A minibinder for the ribonuclease P protein component

The target is the ribonuclease P protein component from Actinomycetes.

Target sequence: MLPAERRLRRSDEFQLVIRKGVRSGRTNIVVHMARAAGEMPARAGLVVSKSVGNAVERNLVKRRIRNILRPLLAASPPGRIVVVRALPGCARVSFEELAGQVESAFEQSCRRLVSRETKAGSVVEPC

Starting binder: MSEFEELEKVFKEAVKKYSIEEVKEKLRKVFLKYLDIYMPKFPLARERAKRRFENIKSAKELARFIYNFLKFAGKKRDKNLKEFIKALQ

The two are predicted to dock like this:
Amino acid sequence: MLPAERRLRRSDEFQLVIRKGVRSGRTNIVVHMARAAGEMPARAGLVVSKSVGNAVERNLVKRRIRNILRPLLAASPPGRIVVVRALPGCARVSFEELAGQVESAFEQSCRRLVSRETKAGSVVEPC
Amino acid sequence: MSEFEELEKVFKEAVKKYSIEEVKEKLRKVFLKYLDIYMPKFPLARERAKRRFENIKSAKELARFIYNFLKFAGKKRDKNLKEFIKALQ
């Protein structure tokens, strides 16, 4: 599970990441990523709607994505905020397939975020 | 004194005795060991963590990095922290 300090909880933070962040999609997930002000550790939230499945399936997907995100957030510089949206079919792929999708989309989002901020003249820590 | 502040103090003293690069050299094997334990199936995250470790330039940055890395470990953090501290001896 993600520690409380690594969880994105506020709806305005979710909206910020989704609306202003970069995004990278894979077959069963979308990763949104943005930079938050300050020195907070990298944090993540999940969006797992009923289109993913029943309550059992949604809870499985949430647990898997949190377990995948834990090492990714530990390796990230501070100030990143991340939202992972589960897509239909997410509960039916293996953990290894899901982990590969999340990791690759996370890394692509890191690169896109750095590229966008470099173009805007900001100095940012690489992923 | 928090666990981070204790770690920072130990690393600052080590960097005064050695250099930041010598301290990193002493810690590298332990760090790579724990990368294998925590991230065995995440090659991109492992490479990013390695790059971040090698880019550290100060005792404070090193303490923050190791502290946050070990918070991932949970139950065994005190044992794992002791191993990093022992590597400086």

Every structure and outcome here is a computed prediction, untested by experiment.

The first candidate changes the binder's leucine 44 to valine and phenylalanine 72 to valine. Were the binder to take on both, the predicted result would be a large loss of binding. In the parent, the best design so far, Leu44 of helix 3 lies against the target's Glu103 and Glu107, while Phe72 of helix 4 covers the target's Arg70 and Ala74. The candidate has no reliably modelled position on the target. Valine may be too short for either patch, though the two changes cannot be judged separately.

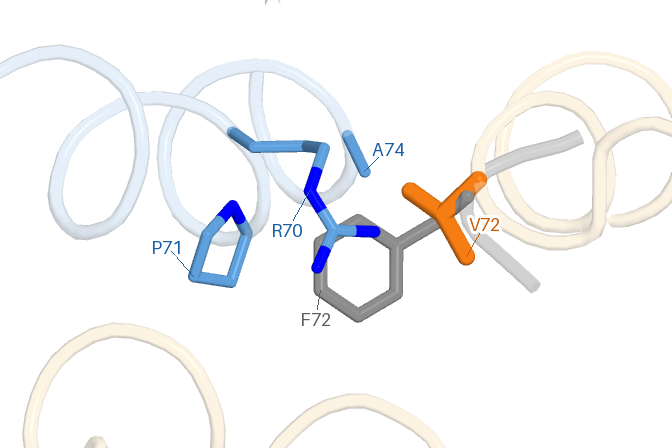
Phenylalanine 72 to valine beside target Arg70, Pro71 and Ala74, with the old side chain gray, the new one orange and the target's residues blue. Only one of the repeated predictions is pictured each time, with dashes for its possible hydrogen bonds; some don't hold up in repeat predictions, and the text doesn't count them.

With arginine 48 changed to isoleucine and asparagine 55 to serine, both in helix 3, the binder is predicted to perform far worse than the parent. Arg48 hydrogen-bonds to the target backbone at Leu72 and Ala75 and forms a salt bridge with target Glu107, whereas Asn55 has no lasting partner. Isoleucine can supply none of these polar links, and in this parent nothing appears to compensate, since no dependable complex emerges.

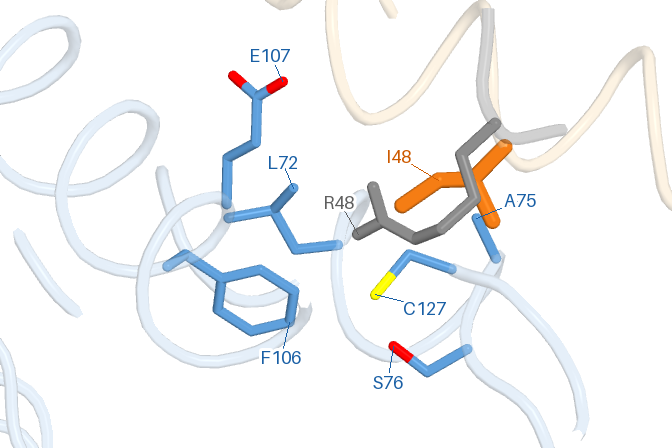
Arginine 48 to isoleucine among target Leu72, Ala75, Phe106 and Glu107.

Introduced together, arginine 52 to tyrosine in helix 3 and phenylalanine 65 to histidine in helix 4 are a predicted improvement for binding. Arg52 hydrogen-bonds to the target backbone at Ala75 and Ser76 and pairs with target Glu125. Tyr52 gives up these links but still rests on target Pro77, and aromatic rings generally sit well against proline. His65 reaches target Ala75, where Phe65 has no steady contact. Elsewhere, binder Met39 and Phe42 gain contact with target Ala75 and Leu72 respectively, while binder Arg51 loses a hydrogen bond to target Cys127. Better packing may outweigh the lost polar bonds. This candidate becomes the parent.

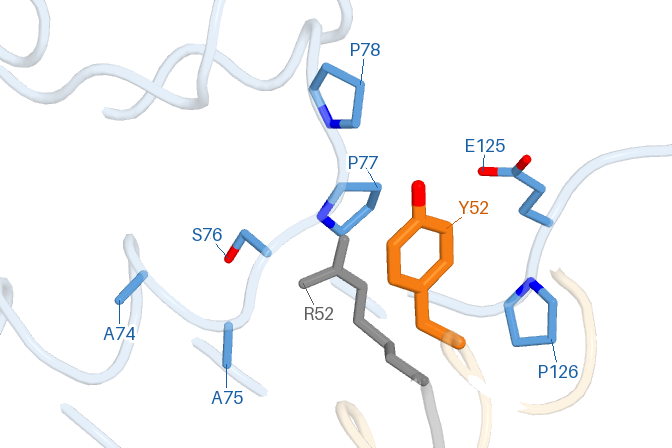
Arginine 52 to tyrosine near target Ala75, Ser76, Pro77 and Glu125.

When phenylalanine 42 changes to leucine and leucine 44 to glutamine, modelled engagement with the target fades sharply. In the parent, Phe42 sits in the loop before helix 3 and touches the target's Ile68, Pro71, Leu72 and Glu103. The candidate cannot be placed with confidence. A smaller side chain on this mostly nonpolar patch could be responsible, as could a polar amide where Leu44 lies along target Glu103 and Glu107.

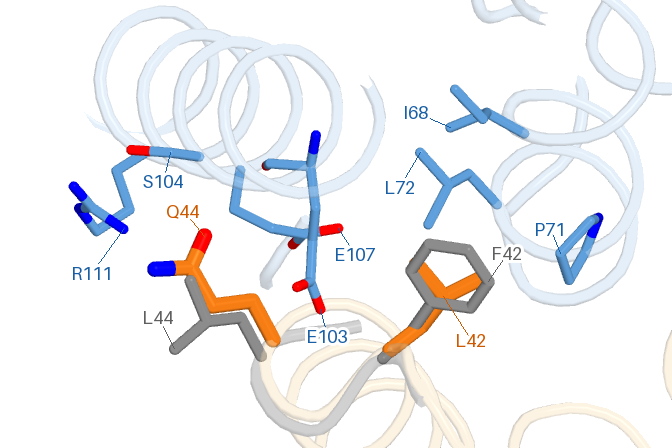
Phenylalanine 42 to leucine and leucine 44 to glutamine, overlaid on the parent's pose near target Ile68, Pro71, Glu103 and Glu107.

Were the binder to take on asparagine 55 to aspartate alone, the expected result would be a large loss of binding. Asn55 makes no persistent contact and the candidate has no trustworthy placement, so contacts do not explain the result. One possibility is that the added negative charge is unwelcome near the target's C-terminal tail, which carries Glu125.

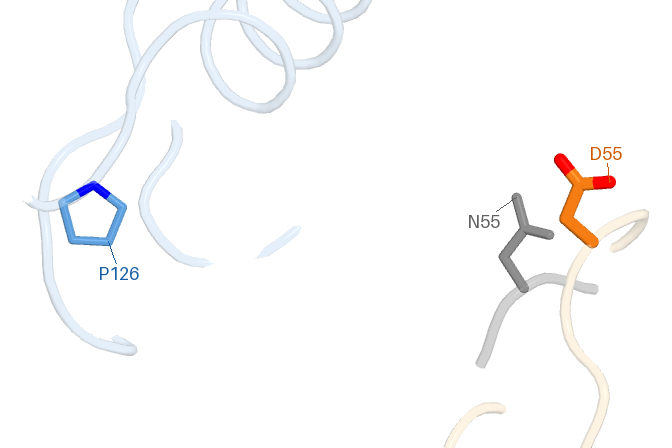
Asparagine 55 to aspartate beside target Pro126.

The form carrying alanine 45 to lysine and phenylalanine 72 to serine performs far worse than the parent in the prediction. The parent's Ala45, in helix 3, is close enough to target Glu103 for a backbone hydrogen bond, and its Phe72 now nestles among target Leu2, Pro3, Arg6, Arg70, Leu73 and Ala74. No convincing complex is found for the candidate. Lysine may crowd a close approach, and serine would probably leave the ring's site largely empty.

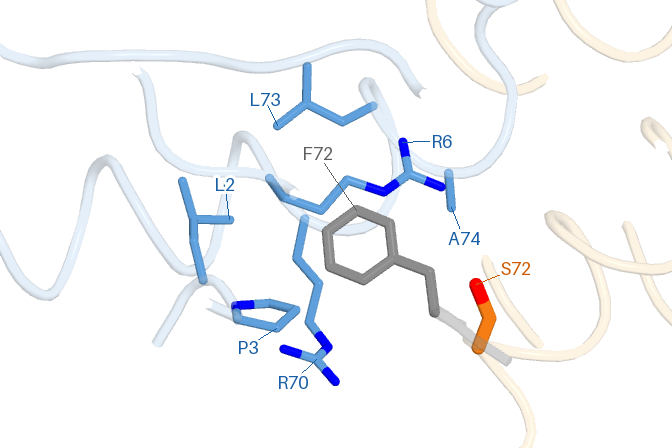
Phenylalanine 72 to serine, overlaid on the parent's pose among target Leu2, Pro3, Arg6, Arg70, Leu73 and Ala74.

Introduced into this binder, leucine 44 to lysine and asparagine 68 to histidine are a predicted setback. Lys44 keeps the backbone hydrogen bond to target Glu103 and still lies against that residue and Glu107, but forms no salt bridge with either. In helix 4, His68 settles on target Pro41, which Asn68 only grazes, and binder Phe69 loses touch with target Ala74. The cause is unclear, but placing a positive charge beside acids evidently does not guarantee an ion pair.

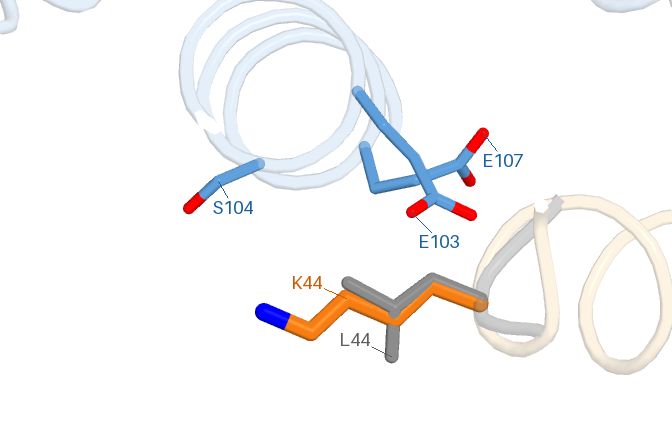
Leucine 44 to lysine beside target Glu103, Ser104 and Glu107.

With tyrosine 52 changed to alanine, computed engagement falls steeply. Ala52 cannot reach target Pro77, and binder Phe72 also parts from target Leu2. New contacts, including a salt bridge from binder Lys41 to target Glu96, do not make up the difference. Because this change stands alone, it is good evidence that the tyrosine side chain matters, probably through its fit against the proline.

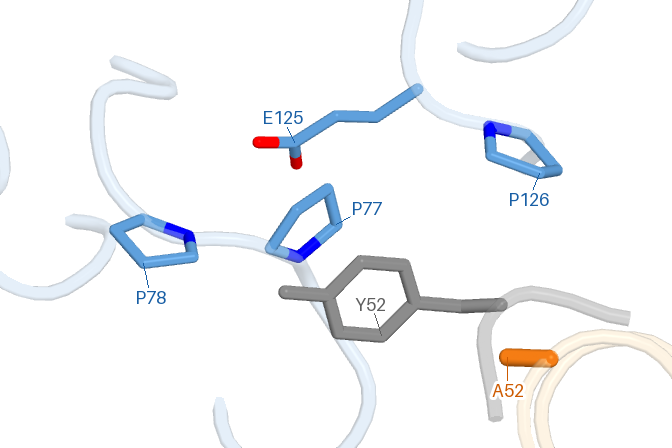
Tyrosine 52 to alanine near target Pro77, Pro78, Glu125 and Pro126.

Were the binder to adopt proline 43 to glutamate and glutamate 61 to arginine, predicted binding would drop greatly. Pro43, at the start of helix 3, only brushes target Glu103, and Glu61 in helix 4 has no stable target partner. The candidate's position is uncertain, and these sparse contacts offer no explanation. Losing proline might loosen the turn into the helix, or the new glutamate might repel target Glu103.

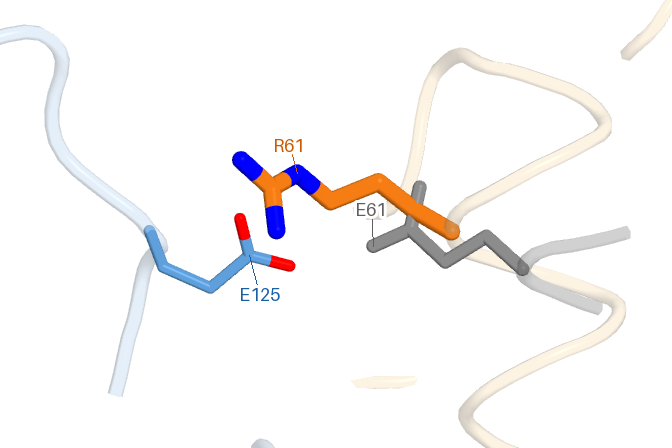
Glutamate 61 to arginine near target Glu125.

Against the target, the form with phenylalanine 42 to arginine and arginine 48 to tyrosine is computed to perform far worse than the parent. It finds no well-defined binding position. Arg42 would bring a charge to the nonpolar patch around target Ile68, Pro71 and Leu72. Tyr48 would forfeit the salt bridge to target Glu107 and probably the hydrogen bonds to target Leu72, Ala75 and Ser76. Either change could account for the loss.

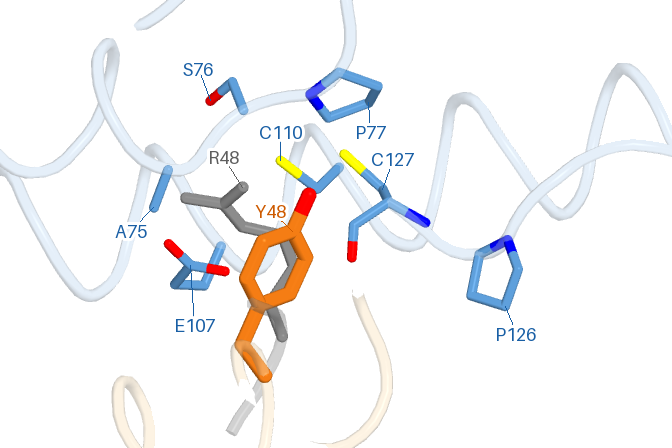
Arginine 48 to tyrosine, overlaid on the parent's pose near target Ala75, Ser76, Glu107 and Cys110.

Introduced into the present parent, arginine 48 to isoleucine and asparagine 55 to serine are a predicted improvement for binding. The binder shifts on the target. In place of arginine's polar network, Ile48 makes nonpolar contact with target Ala75, Phe106 and Cys127, and Ser55 gains a contact with target Pro126. Binder Leu44 and Ala45 move onto target Leu72, with Ala45 also meeting Pro71, while binder Phe42 leaves target Ile68 and Leu72. The same pair fares very badly in the starting design, so its value depends on Tyr52, His65 or both, which perhaps support the shifted arrangement. Both changes are carried forward.

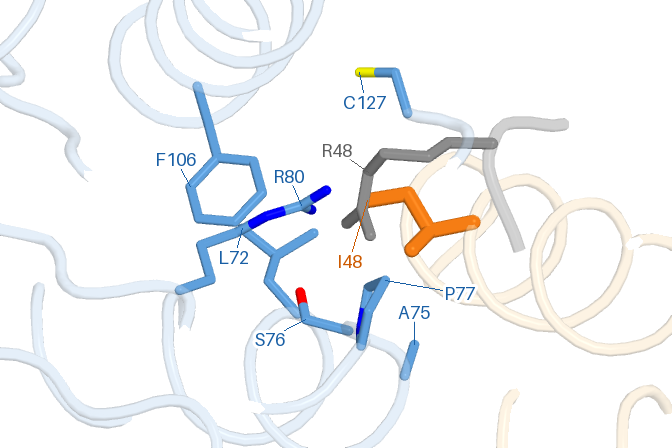
Arginine 48 to isoleucine among target Leu72, Ala75, Phe106 and Cys127.

On changing alanine 45 to glutamate, the binder's expected engagement weakens greatly. The methyl group of Ala45 fits against target Pro71 and Leu72, and with glutamate there the complex is no longer modelled reliably. The site probably lacks room for a long, charged side chain, which also fits the earlier candidate containing Lys45. Repulsion from target Glu103 may add to the cost.

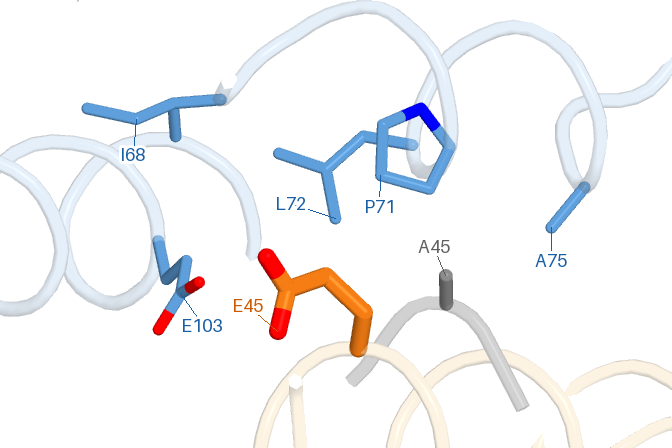
Alanine 45 to glutamate beside target Pro71, Leu72 and Glu103.

Were the binder to take on isoleucine 48 to arginine and tyrosine 52 to lysine, the result would be a large predicted loss of binding. In the parent, Ile48 rests on target Ala75, Phe106 and Cys127, and Tyr52 spans target Pro77 and Pro78. Flexible, charged side chains at both positions yield no credible placement. Since earlier parents accommodate Arg48, the loss may reflect lysine at 52 or the combination more than arginine itself.

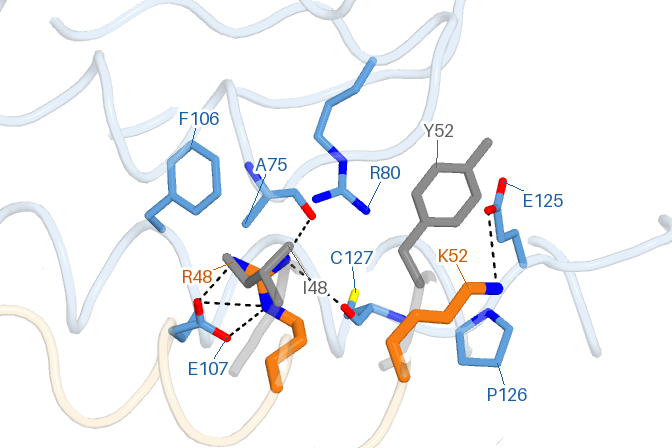
Isoleucine 48 to arginine and tyrosine 52 to lysine near target Ala75, Phe106, Glu107 and Glu125.

Against the target, the phenylalanine 69 to leucine form is predicted to perform better than the parent. Phe69, in helix 4, has no steady contact in this parent, and Leu69 only skims target Ala74 and Ala75. Binder Arg51 gains contact with target Cys127, while binder Met39 eases off target Pro71. Such small differences do not clearly explain the gain, although the smaller side chain may let neighbouring residues settle more comfortably. This candidate becomes the parent.

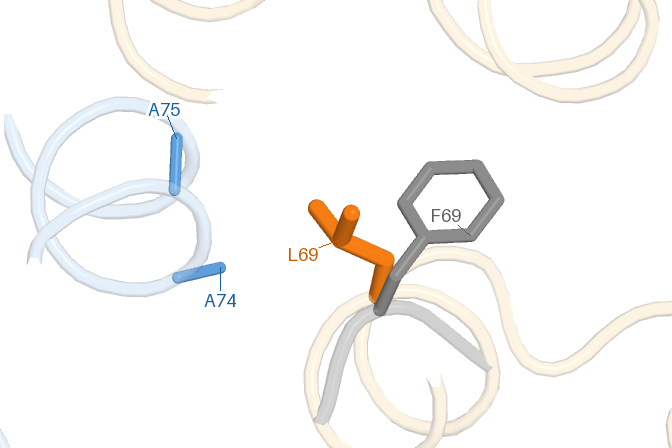
Phenylalanine 69 to leucine beside target Ala74 and Ala75.

With isoleucine 37 changed to lysine and phenylalanine 42 to glutamine, modelled engagement remains about steady. Position 37, in helix 2, makes no lasting target contact with either side chain, and Gln42 touches target Pro71 as Phe42 does. Binder Leu69 sits more firmly on target Ala74 and Ala75, while the salt bridge from binder Lys71 to target Glu5 disappears. The ring at 42 seems dispensable now that the shift has reduced its reach. The parent is retained.

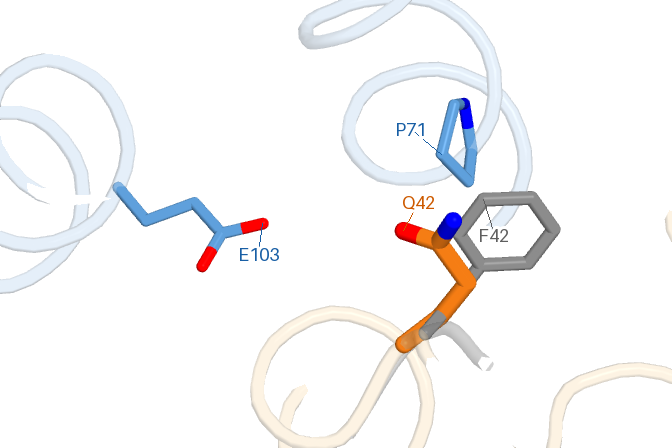
Phenylalanine 42 to glutamine near target Pro71 and Glu103.

Introduced together, methionine 39 to tyrosine and isoleucine 48 to tyrosine are a major predicted setback. In the loop, Tyr39 lies on target Pro71 and hydrogen-bonds to its backbone, where Met39 hardly reaches. Tyr48 keeps contact with target Phe106, adds Leu72 and Cys127, and hydrogen-bonds to target Glu107. However, binder positions 48 and 49 both lose target Ala75. The bulky rings may disturb the close seating of helix 3, and added contacts need not mean a better fit.

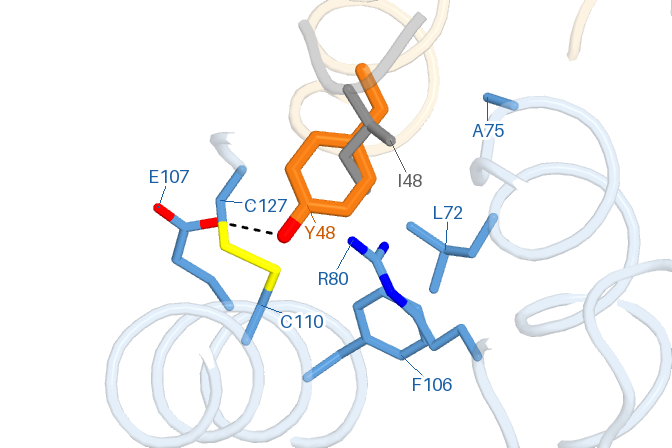
Isoleucine 48 to tyrosine among target Leu72, Ala75, Phe106, Glu107 and Cys127.

The best design overall carries arginine 48 to isoleucine, arginine 52 to tyrosine, asparagine 55 to serine, phenylalanine 65 to histidine and phenylalanine 69 to leucine. It is predicted to bind far better than the starting design, and its interface is modelled with confidence.

Final binder: MSEFEELEKVFKEAVKKYSIEEVKEKLRKVFLKYLDIYMPKFPLAREIAKRYFESIKSAKELARHIYNLLKFAGKKRDKNLKEFIKALQ

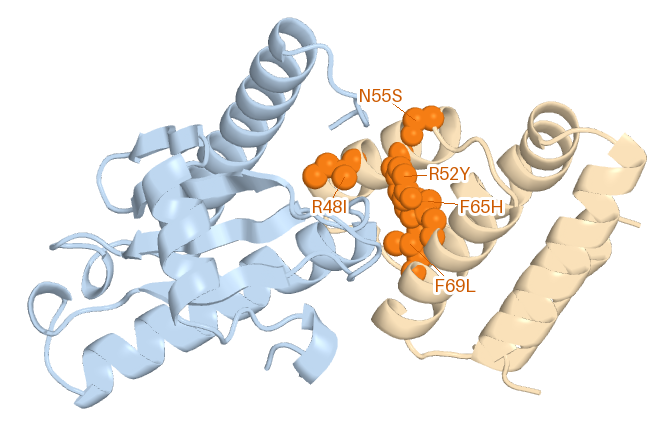
The whole final complex, with the target pale blue, the binder pale orange and the side chains that differ from the start as orange spheres.

The predictions favor a binder that lays a compact, mostly nonpolar face of helix 3 across the target's Pro71, Leu72, Ala75 and Phe106. On the binder, that means leucine at 44, small alanines at 45 and 49, and isoleucine at 48, whose benefit is seen only alongside Ser55 in a design already carrying Tyr52 and His65. An aromatic ring at 52 suits the target's Pro77 and Pro78, and a small neutral residue at 55 suits its Pro126. In helix 4, the favored design has leucine at 69, His65 on target Ala75, and Phe72 over target Arg70, Pro71 and Ala74, although positions 44, 65 and 72 are never changed alone. Salt bridges join binder Arg51, Lys60 and Lys71 to target Glu107, Glu39 and Glu5 respectively, and binder position 42 tolerates glutamine in this arrangement.

The predictions most clearly disfavor an acid at binder position 45 or 55 and trimming 52 to alanine. Paired changes also argue, less directly, against shrinking Phe72, replacing Leu44 with a shorter or polar residue, and putting tyrosine at 48. These preferences depend on context, so a change that loses in one parent can deserve another look once its neighbours differ.